The target is the phage head-tail adapter protein from the Bacillus cereus group.

Target sequence: MALEQHRKTFNDGFVSVMKQETIRNAAKKVIGHKPIEIAKLRFSETFIREMDIQFADSIGGQLDMKIEVLNAPVFNHKSVDKFIVQLRDENYSIIKTDKYKNSLYIYLQRVGEQLDESK

Starting binder sequence: SEEEELAEAEKELAELESDPEFMSMARQGAEAERAGAAPTPKVREARLYLLFYRRAKRKVERLRRRLQ

The predicted pose of the binder on its target:
Amino acid sequence: MALEQHRKTFNDGFVSVMKQETIRNAAKKVIGHKPIEIAKLRFSETFIREMDIQFADSIGGQLDMKIEVLNAPVFNHKSVDKFIVQLRDENYSIIKTDKYKNSLYIYLQRVGEQLDESK
Amino acid sequence: SEEEELAEAEKELAELESDPEFMSMARQGAEAERAGAAPTPKVREARLYLLFYRRAKRKVERLRRRLQ
């Protein structure tokens, strides 16, 4: 009897990948700006290693969550660092991404934790 | 160059600040945050506008500091 490894399943729920879109008319004039959802992905929350925390600290960030998704074409965008990840009613910025095989690991910082200077 | 990065970031911020509907939503997000408002869909939307606005501002501030 052969043992088969199951592929990892991303069953911790969904995240929404958000970007700010500039809206232009036919003459290419800017007529507005708004956030849009560019992807909705299954994810798994993954273990945070000590080195992950140290990396985030070294660039002035705070690592609040690390997730894994199936790598998708949306992450080939050169503006991936500008995307916002919405997870369970919270917004996260992306500290970095790390591709491994068919998975993408996303290092998240909750918005407002480090830069809460609201007016 | 860093000067070109700053100029682009300032242009992006100015485009947001000159958009009255965007700024209205961002201000609603700020008010909801101060009030501790429940995360209804409308509040979540407004707070997302605020998030993008703050990020644009922080980028300009960061780049200005690096050029001092």

All structures and binding effects described here were computed, and none was measured.

## Trial 1: positions 44, 48 and 52

We began with p.Arg44Lys + p.Leu48Phe + p.Phe52Glu, in the binder's third helix. Arg44 had formed a salt bridge with target Asp89. Leu48 had rested against the target's Met18, Pro35 and Ile84, and Phe52 against its Lys19, Gln20, Pro35 and Ile84.

The combination was predicted to be damaging, so the starting design remained the parent sequence, our best so far. The variant could not be placed reliably on the target. A carboxylate beside proline and isoleucine was a plausible liability, but we could not separate the three substitutions.

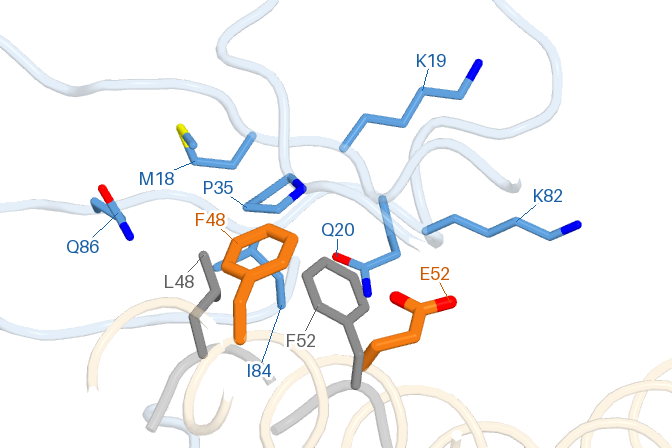
The p.Leu48Phe and p.Phe52Glu sites near target Met18, Gln20, Pro35 and Ile84, with old side chains gray, new ones orange and target residues blue. In every panel, a dashed line is a polar contact in that particular model; a bond that most other predictions lack is treated as absent in the text.

## Trial 2: position 14

Next came p.Ala14Glu, in the first helix, where alanine had no lasting contact with the target.

It was predicted to be tolerated, with essentially no change, and we kept the parent sequence. Glutamate found no partner either, so the position probably faced solvent.

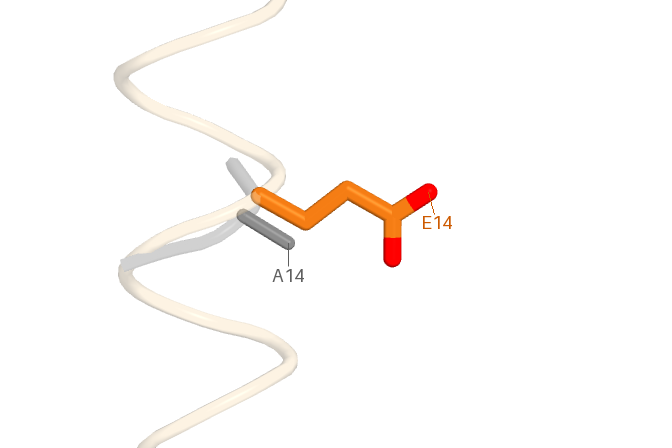
The p.Ala14Glu site, with no target residue close enough to be drawn.

## Trial 3: position 52

With p.Phe52Tyr, we added a hydroxyl to the ring that lay against target Lys19, Gln20, Pro35 and Ile84.

That one group was predicted to destabilize the complex severely, and phenylalanine stayed. No dependable binding arrangement emerged. The site may have lacked room for the hydroxyl, or a hydrogen-bond partner to replace the water it would lose.

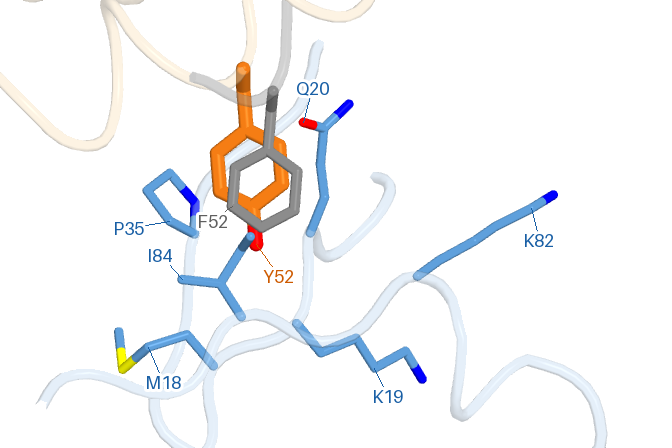
The p.Phe52Tyr site among target Met18, Lys19, Gln20, Pro35 and Ile84.

## Trial 4: position 51

One residue earlier, p.Leu51Ile replaced a leucine that touched target Ile84, Asn91 and Val111.

This substitution was predicted to be advantageous and entered the parent sequence. Isoleucine touched the same residues, so why the gain? The contacts alone did not say. Isoleucine branches closer to the backbone, and that shape may have fitted this largely nonpolar patch more snugly.

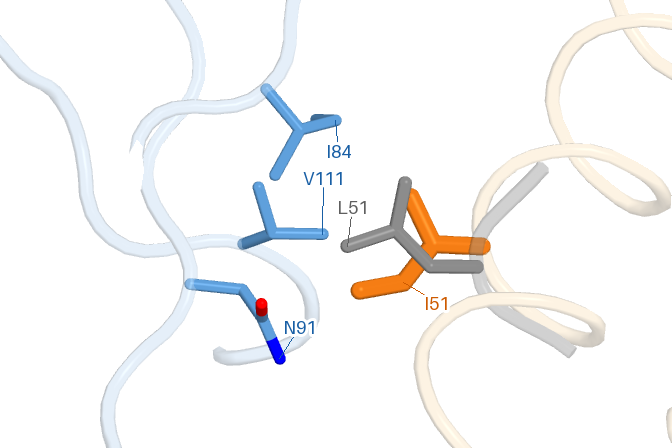
The p.Leu51Ile site beside target Ile84, Asn91 and Val111.

## Trial 5: position 52

In p.Phe52Lys, a flexible, charged chain replaced the ring seated by target Lys19, Gln20, Pro35 and Ile84.

The result was predicted to be severely damaging, with no trustworthy placement of the binder, and was discarded. Taken with tyrosine and, less directly, glutamate, it suggested that this site needed a wholly nonpolar side chain.

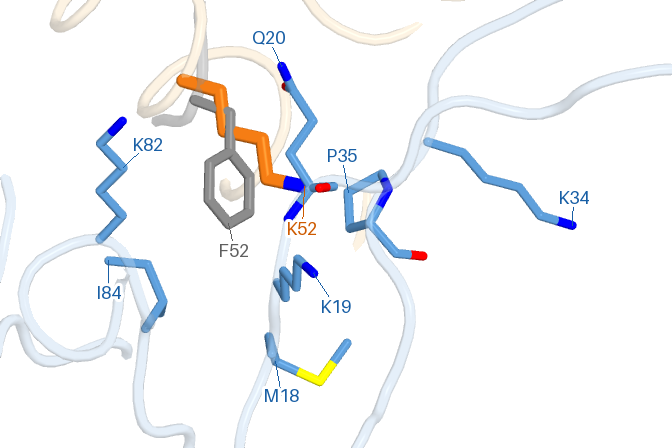
The p.Phe52Lys variant laid onto the earlier design's pose, near target Lys19, Gln20, Pro35 and Ile84.

## Trial 6: position 44

The substitution p.Arg44Tyr removed the arginine that leaned against target Asp89 and formed a salt bridge with it.

Tyrosine was predicted to destabilize the complex greatly, so Arg44 stayed. The model settled on no convincing complex. A neutral ring cannot form a salt bridge, and that loss was the likeliest cause. Lysine had preserved the charge in trial 1, but its companion substitutions obscured whether charge was enough.

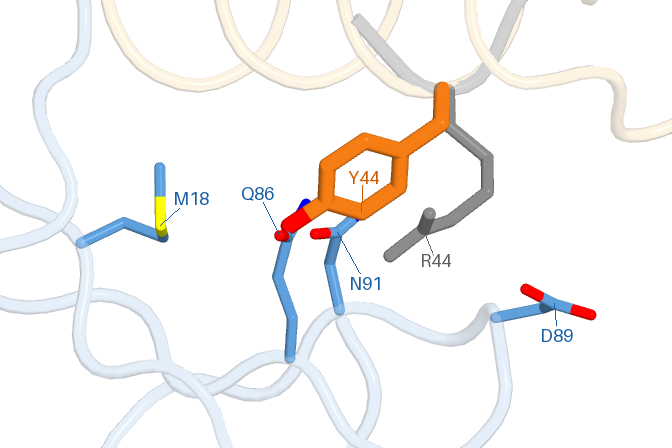
The p.Arg44Tyr variant laid onto the earlier design's pose, near target Gln86, Asp89 and Asn91.

## Trial 7: position 15

Back in the first helix, p.Glu15Arg reversed the charge of a residue that only grazed target His33.

The reversal was predicted to be damaging and was not kept. Arginine brushed His33 just as lightly, so contacts did not explain the outcome. A longer-range electrostatic effect was possible, since this stretch of the target is rich in basic residues.

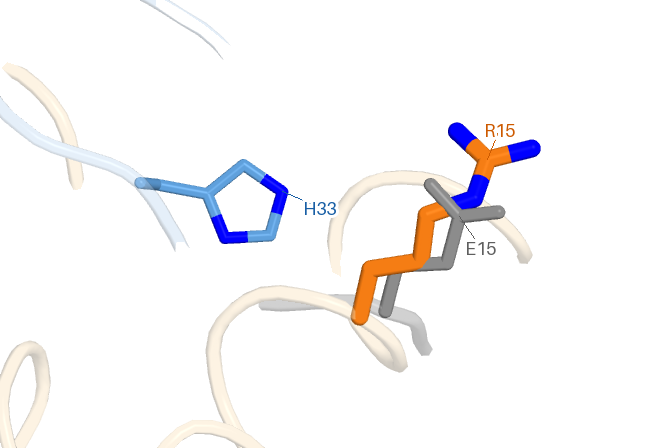
The p.Glu15Arg site near target His33.

## Trial 8: positions 16, 19 and 58

We then came to p.Leu16Gly + p.Asp19Glu + p.Arg58Ile. Leu16, in the first helix, had lain against target Gln20 and His33. Asp19, in the following loop, had hydrogen-bonded to target His33, including its backbone. Arg58, in the third helix, had touched target Leu115.

Together they were predicted to be highly damaging, and the parent sequence stood. The binder's position became uncertain. Glycine removes a side chain and tends to weaken helices, while glutamate's extra length could misalign hydrogen bonds, but no single substitution could be blamed.

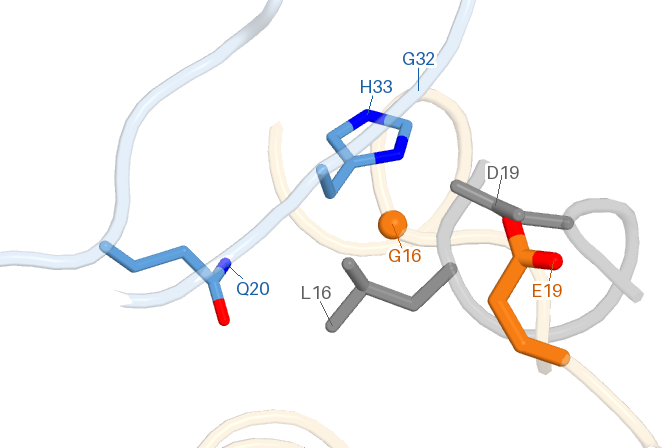
The p.Leu16Gly and p.Asp19Glu sites near target Gln20, Gly32 and His33, with the variant laid onto the earlier design's pose.

## Trial 9: position 15

With p.Glu15His, a mostly neutral ring replaced the glutamate at the fringe of target His33.

Histidine was predicted to destabilize the complex, and we retained Glu15. It made only glancing contact with target Val30 and His33. Both replacements here had removed a negative charge, which perhaps mattered more than any direct contact.

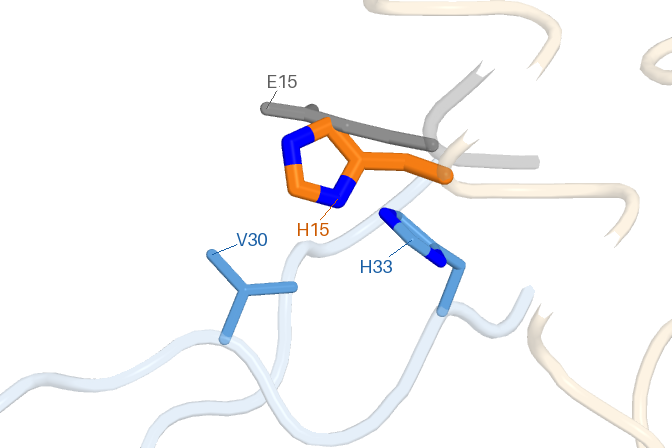
The p.Glu15His site near target Val30 and His33.

## Trial 10: position 22

In the second helix, p.Phe22Gln exchanged an aromatic ring resting on target His33 for a polar amide.

The exchange was predicted to stabilize the complex, and Gln22 joined Ile51 in the parent sequence. Glutamine hydrogen-bonded to target Gln20. Elsewhere, binder Glu15, Asp19 and Leu48 gained close contacts with target Val30, His33 and Gln86, respectively. A slimmer, polar side chain seemed to suit this edge of the interface, perhaps by letting its neighbors settle in.

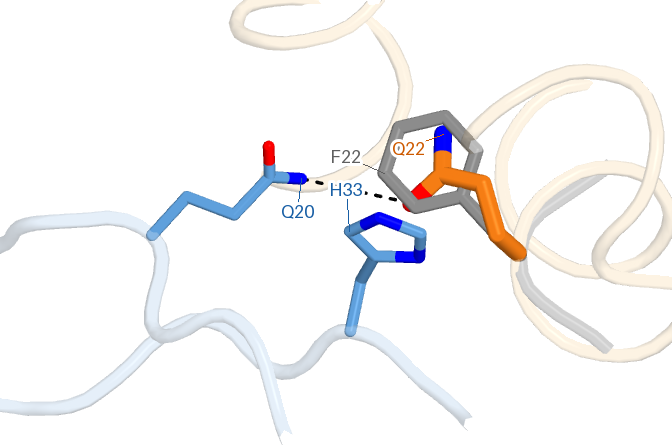
The p.Phe22Gln site beside target Gln20 and His33.

## Trial 11: position 58

Now consider p.Arg58Leu, in the third helix. In the current parent sequence, this arginine had no persistent target contact.

The substitution was predicted to be severely damaging and was set aside. Leucine found no partner, and the binder shifted. Its Glu12 and Glu15 gained salt bridges to target Lys82 and Arg24, respectively, but its Gln22, Leu48 and Tyr49 lost their links to target Gln20, Gln86 and Pro35. The cost probably came from that rearrangement, whose cause the contacts did not reveal.

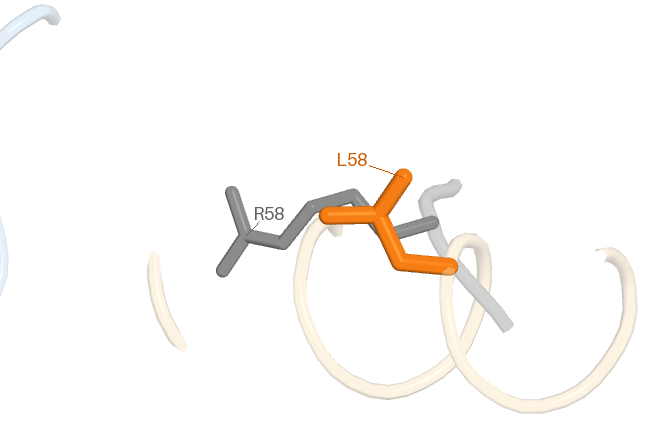
The p.Arg58Leu site, with no target residue near enough to be drawn.

## Trial 12: positions 48, 58 and 59

The same substitution returned within p.Leu48Asn + p.Arg58Leu + p.Lys59Arg, all in the third helix. Leu48 had contacted target Met18, Pro35, Ile84 and Gln86. Arg58 had lacked a steady partner, and Lys59 had sat near the like charge of target Lys82.

This set was predicted to be advantageous, and all three entered the parent sequence. The binder shifted, with Asn48 touching only target Pro35 and Leu58 now meeting target Gln109. Arg59, though still close to target Lys82, formed a salt bridge with the target's Asp81 and a hydrogen bond with its Ser79.

Binder Glu8 also paired with target Lys82. Around target His33, binder Leu16 lost contact and Asp19 lost its backbone hydrogen bond, while Gln22 moved against the histidine and Tyr49 hydrogen-bonded to its backbone. Arginine's broad, hydrogen-bonding tip offered an attractive explanation, but it was never tested alone. Leu58 had evidently depended on its context.

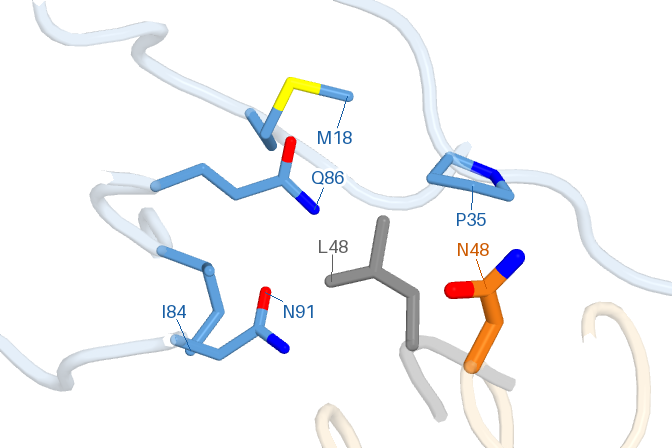
The p.Leu48Asn site near target Met18, Pro35, Ile84, Gln86 and Asn91.

## Trial 13: position 62

Farther along that helix, p.Arg62Gln shortened a side chain that hydrogen-bonded to the target's Ser93, Gln109 and Ile94 backbone and lay against its Ile95.

Glutamine was predicted to be damaging, so we kept arginine. The new residue merely skimmed target Ile59, Gly60, Gly61, Ile95 and Gln109, and binder Arg59 lost its bond to target Ser79. Glutamine probably lacked the reach and the donors to sustain arginine's network.

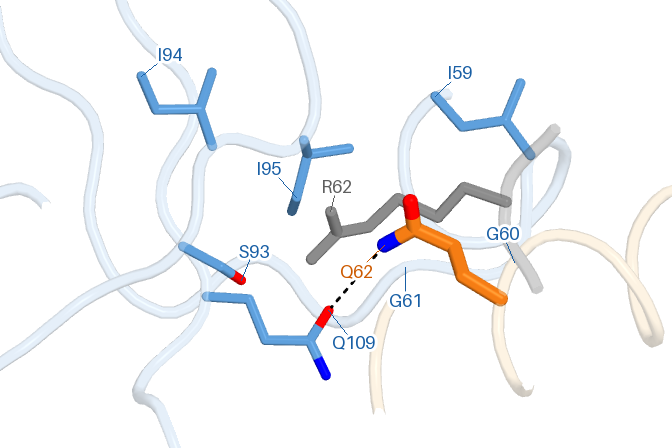
The p.Arg62Gln site near target Ile59, Ser93, Ile94, Ile95 and Gln109.

## Trial 14: position 33

The substitution p.Glu33Ser altered a second-helix residue in faint contact with the target loop of Gly112, Glu113 and Gln114.

Serine was predicted to be tolerated, with no clear gain, and was not carried forward. It hydrogen-bonded to target Glu113, and binder Arg27 gained a salt bridge to target Glu117. However, binder Gln22 left target His33, and binder Arg59 lost target Ser79. Gains and losses apparently canceled.

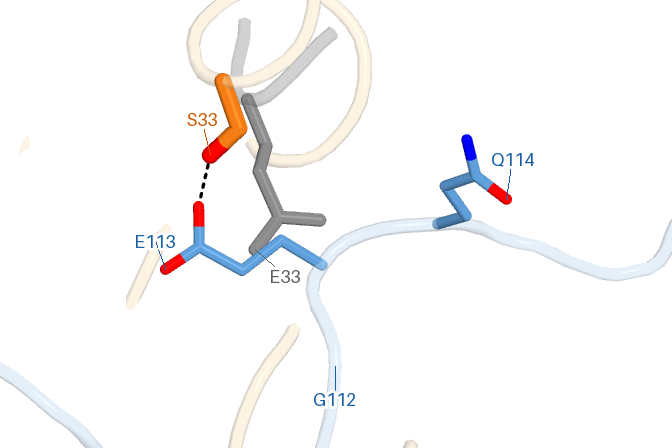
The p.Glu33Ser site beside target Gly112, Glu113 and Gln114.

## Trial 15: position 22

With p.Gln22Phe, we restored the original ring where glutamine now rested against target His33.

The reversion was predicted to destabilize the complex sharply, and Gln22 stayed. Phenylalanine also touched the histidine, but the binder moved. Its Leu16 and Asp19 engaged target His33, while its Tyr49 and Arg55 lost their hydrogen bonds to the backbone of target His33 and Lys82. Glutamine had now been favored in two backgrounds, possibly because the bulkier ring forced a poorer overall seating.

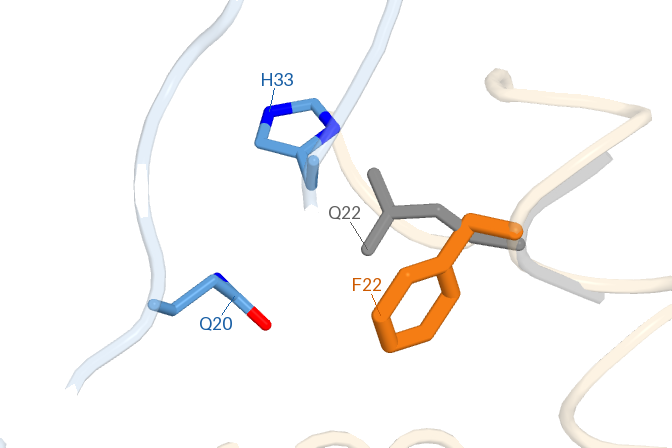
The p.Gln22Phe site near target Gln20 and His33, with the old binder laid onto the new pose.

## Trial 16: position 55

In the middle of the third helix, p.Arg55Met replaced an arginine that lay along target Lys82 and Ile84 and hydrogen-bonded to the Lys82 backbone.

A strongly damaging effect was predicted, and the parent sequence was unchanged. Methionine touched target Ile84, Ser93 and Val111 but could not supply the hydrogen bond. Binder Ile51 also lost target Ile84, and binder Gln22 and Tyr49 lost contacts with target His33. Nonpolar contact seemed a poor replacement for a directional anchor.

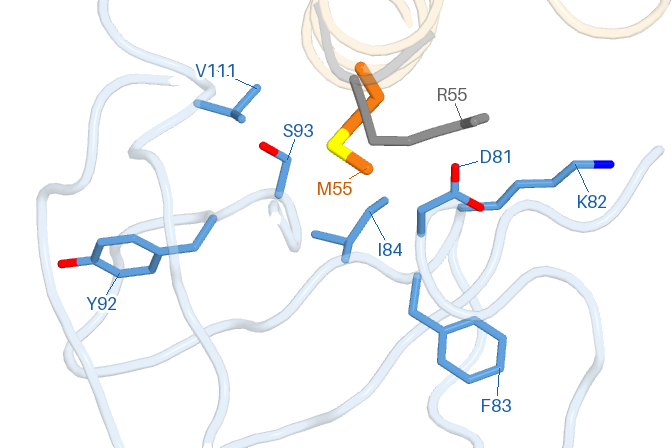
The p.Arg55Met site near target Lys82, Ile84, Ser93 and Val111.

## Trial 17: position 12

In the first helix, p.Glu12Lys reversed the charge of a residue just within reach of target Lys82.

Lysine was predicted to be highly damaging and was dropped. No credible docked arrangement remained. Repulsion from target Lys82 was a reasonable explanation, since charges act beyond touching distance.

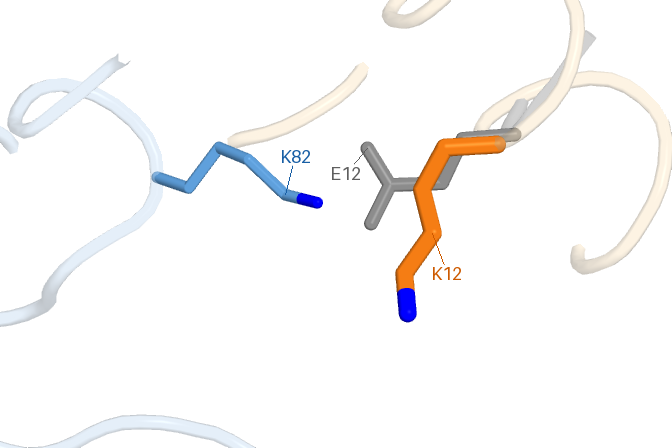
The p.Glu12Lys variant laid onto the earlier design's pose, near target Lys82.

## What the predictions favored

The best design came from trial 12 and carried p.Phe22Gln + p.Leu48Asn + p.Leu51Ile + p.Arg58Leu + p.Lys59Arg. It had a confidently modeled interface and was predicted to be far more advantageous than the starting design.

Final binder sequence: SEEEELAEAEKELAELESDPEQMSMARQGAEAERAGAAPTPKVREARNYLIFYRRAKLRVERLRRRLQ

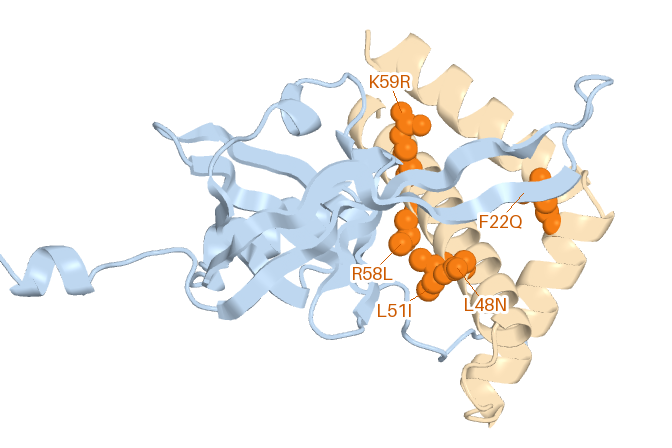
The whole final complex, with the target pale blue, the binder pale orange and side chains that differ from the start as orange spheres.

So what did this target want? The predictions favored a nonpolar center on the binder's third helix, with Ile51 against target Ile84 and Val111, and Phe52 against target Met18, Pro35 and Ile84. Beside it they favored long hydrogen-bond donors: Arg55 for the target's Lys82 backbone, and Arg62 for its Ser93, Ile94 and Gln109. Arg59, paired with target Asp81, was supported only together with Asn48 and Leu58.

Around target His33, the preferred arrangement used a slim, polar Gln22 and a backbone hydrogen bond from Tyr49. The first helix fared best when acidic, with Glu8 and Glu12 near target Lys82, and Glu15 retained. Binder positions 14 and 33 each tolerated a substitution.

The predictions argued against polar or charged groups at binder position 52, phenylalanine at 22, lysine at 12, arginine or histidine at 15, and Leu58 introduced alone. They also disfavored giving up the arginines at 55 and 62, or the one at 44, although its early salt bridge to target Asp89 was absent from the final interface.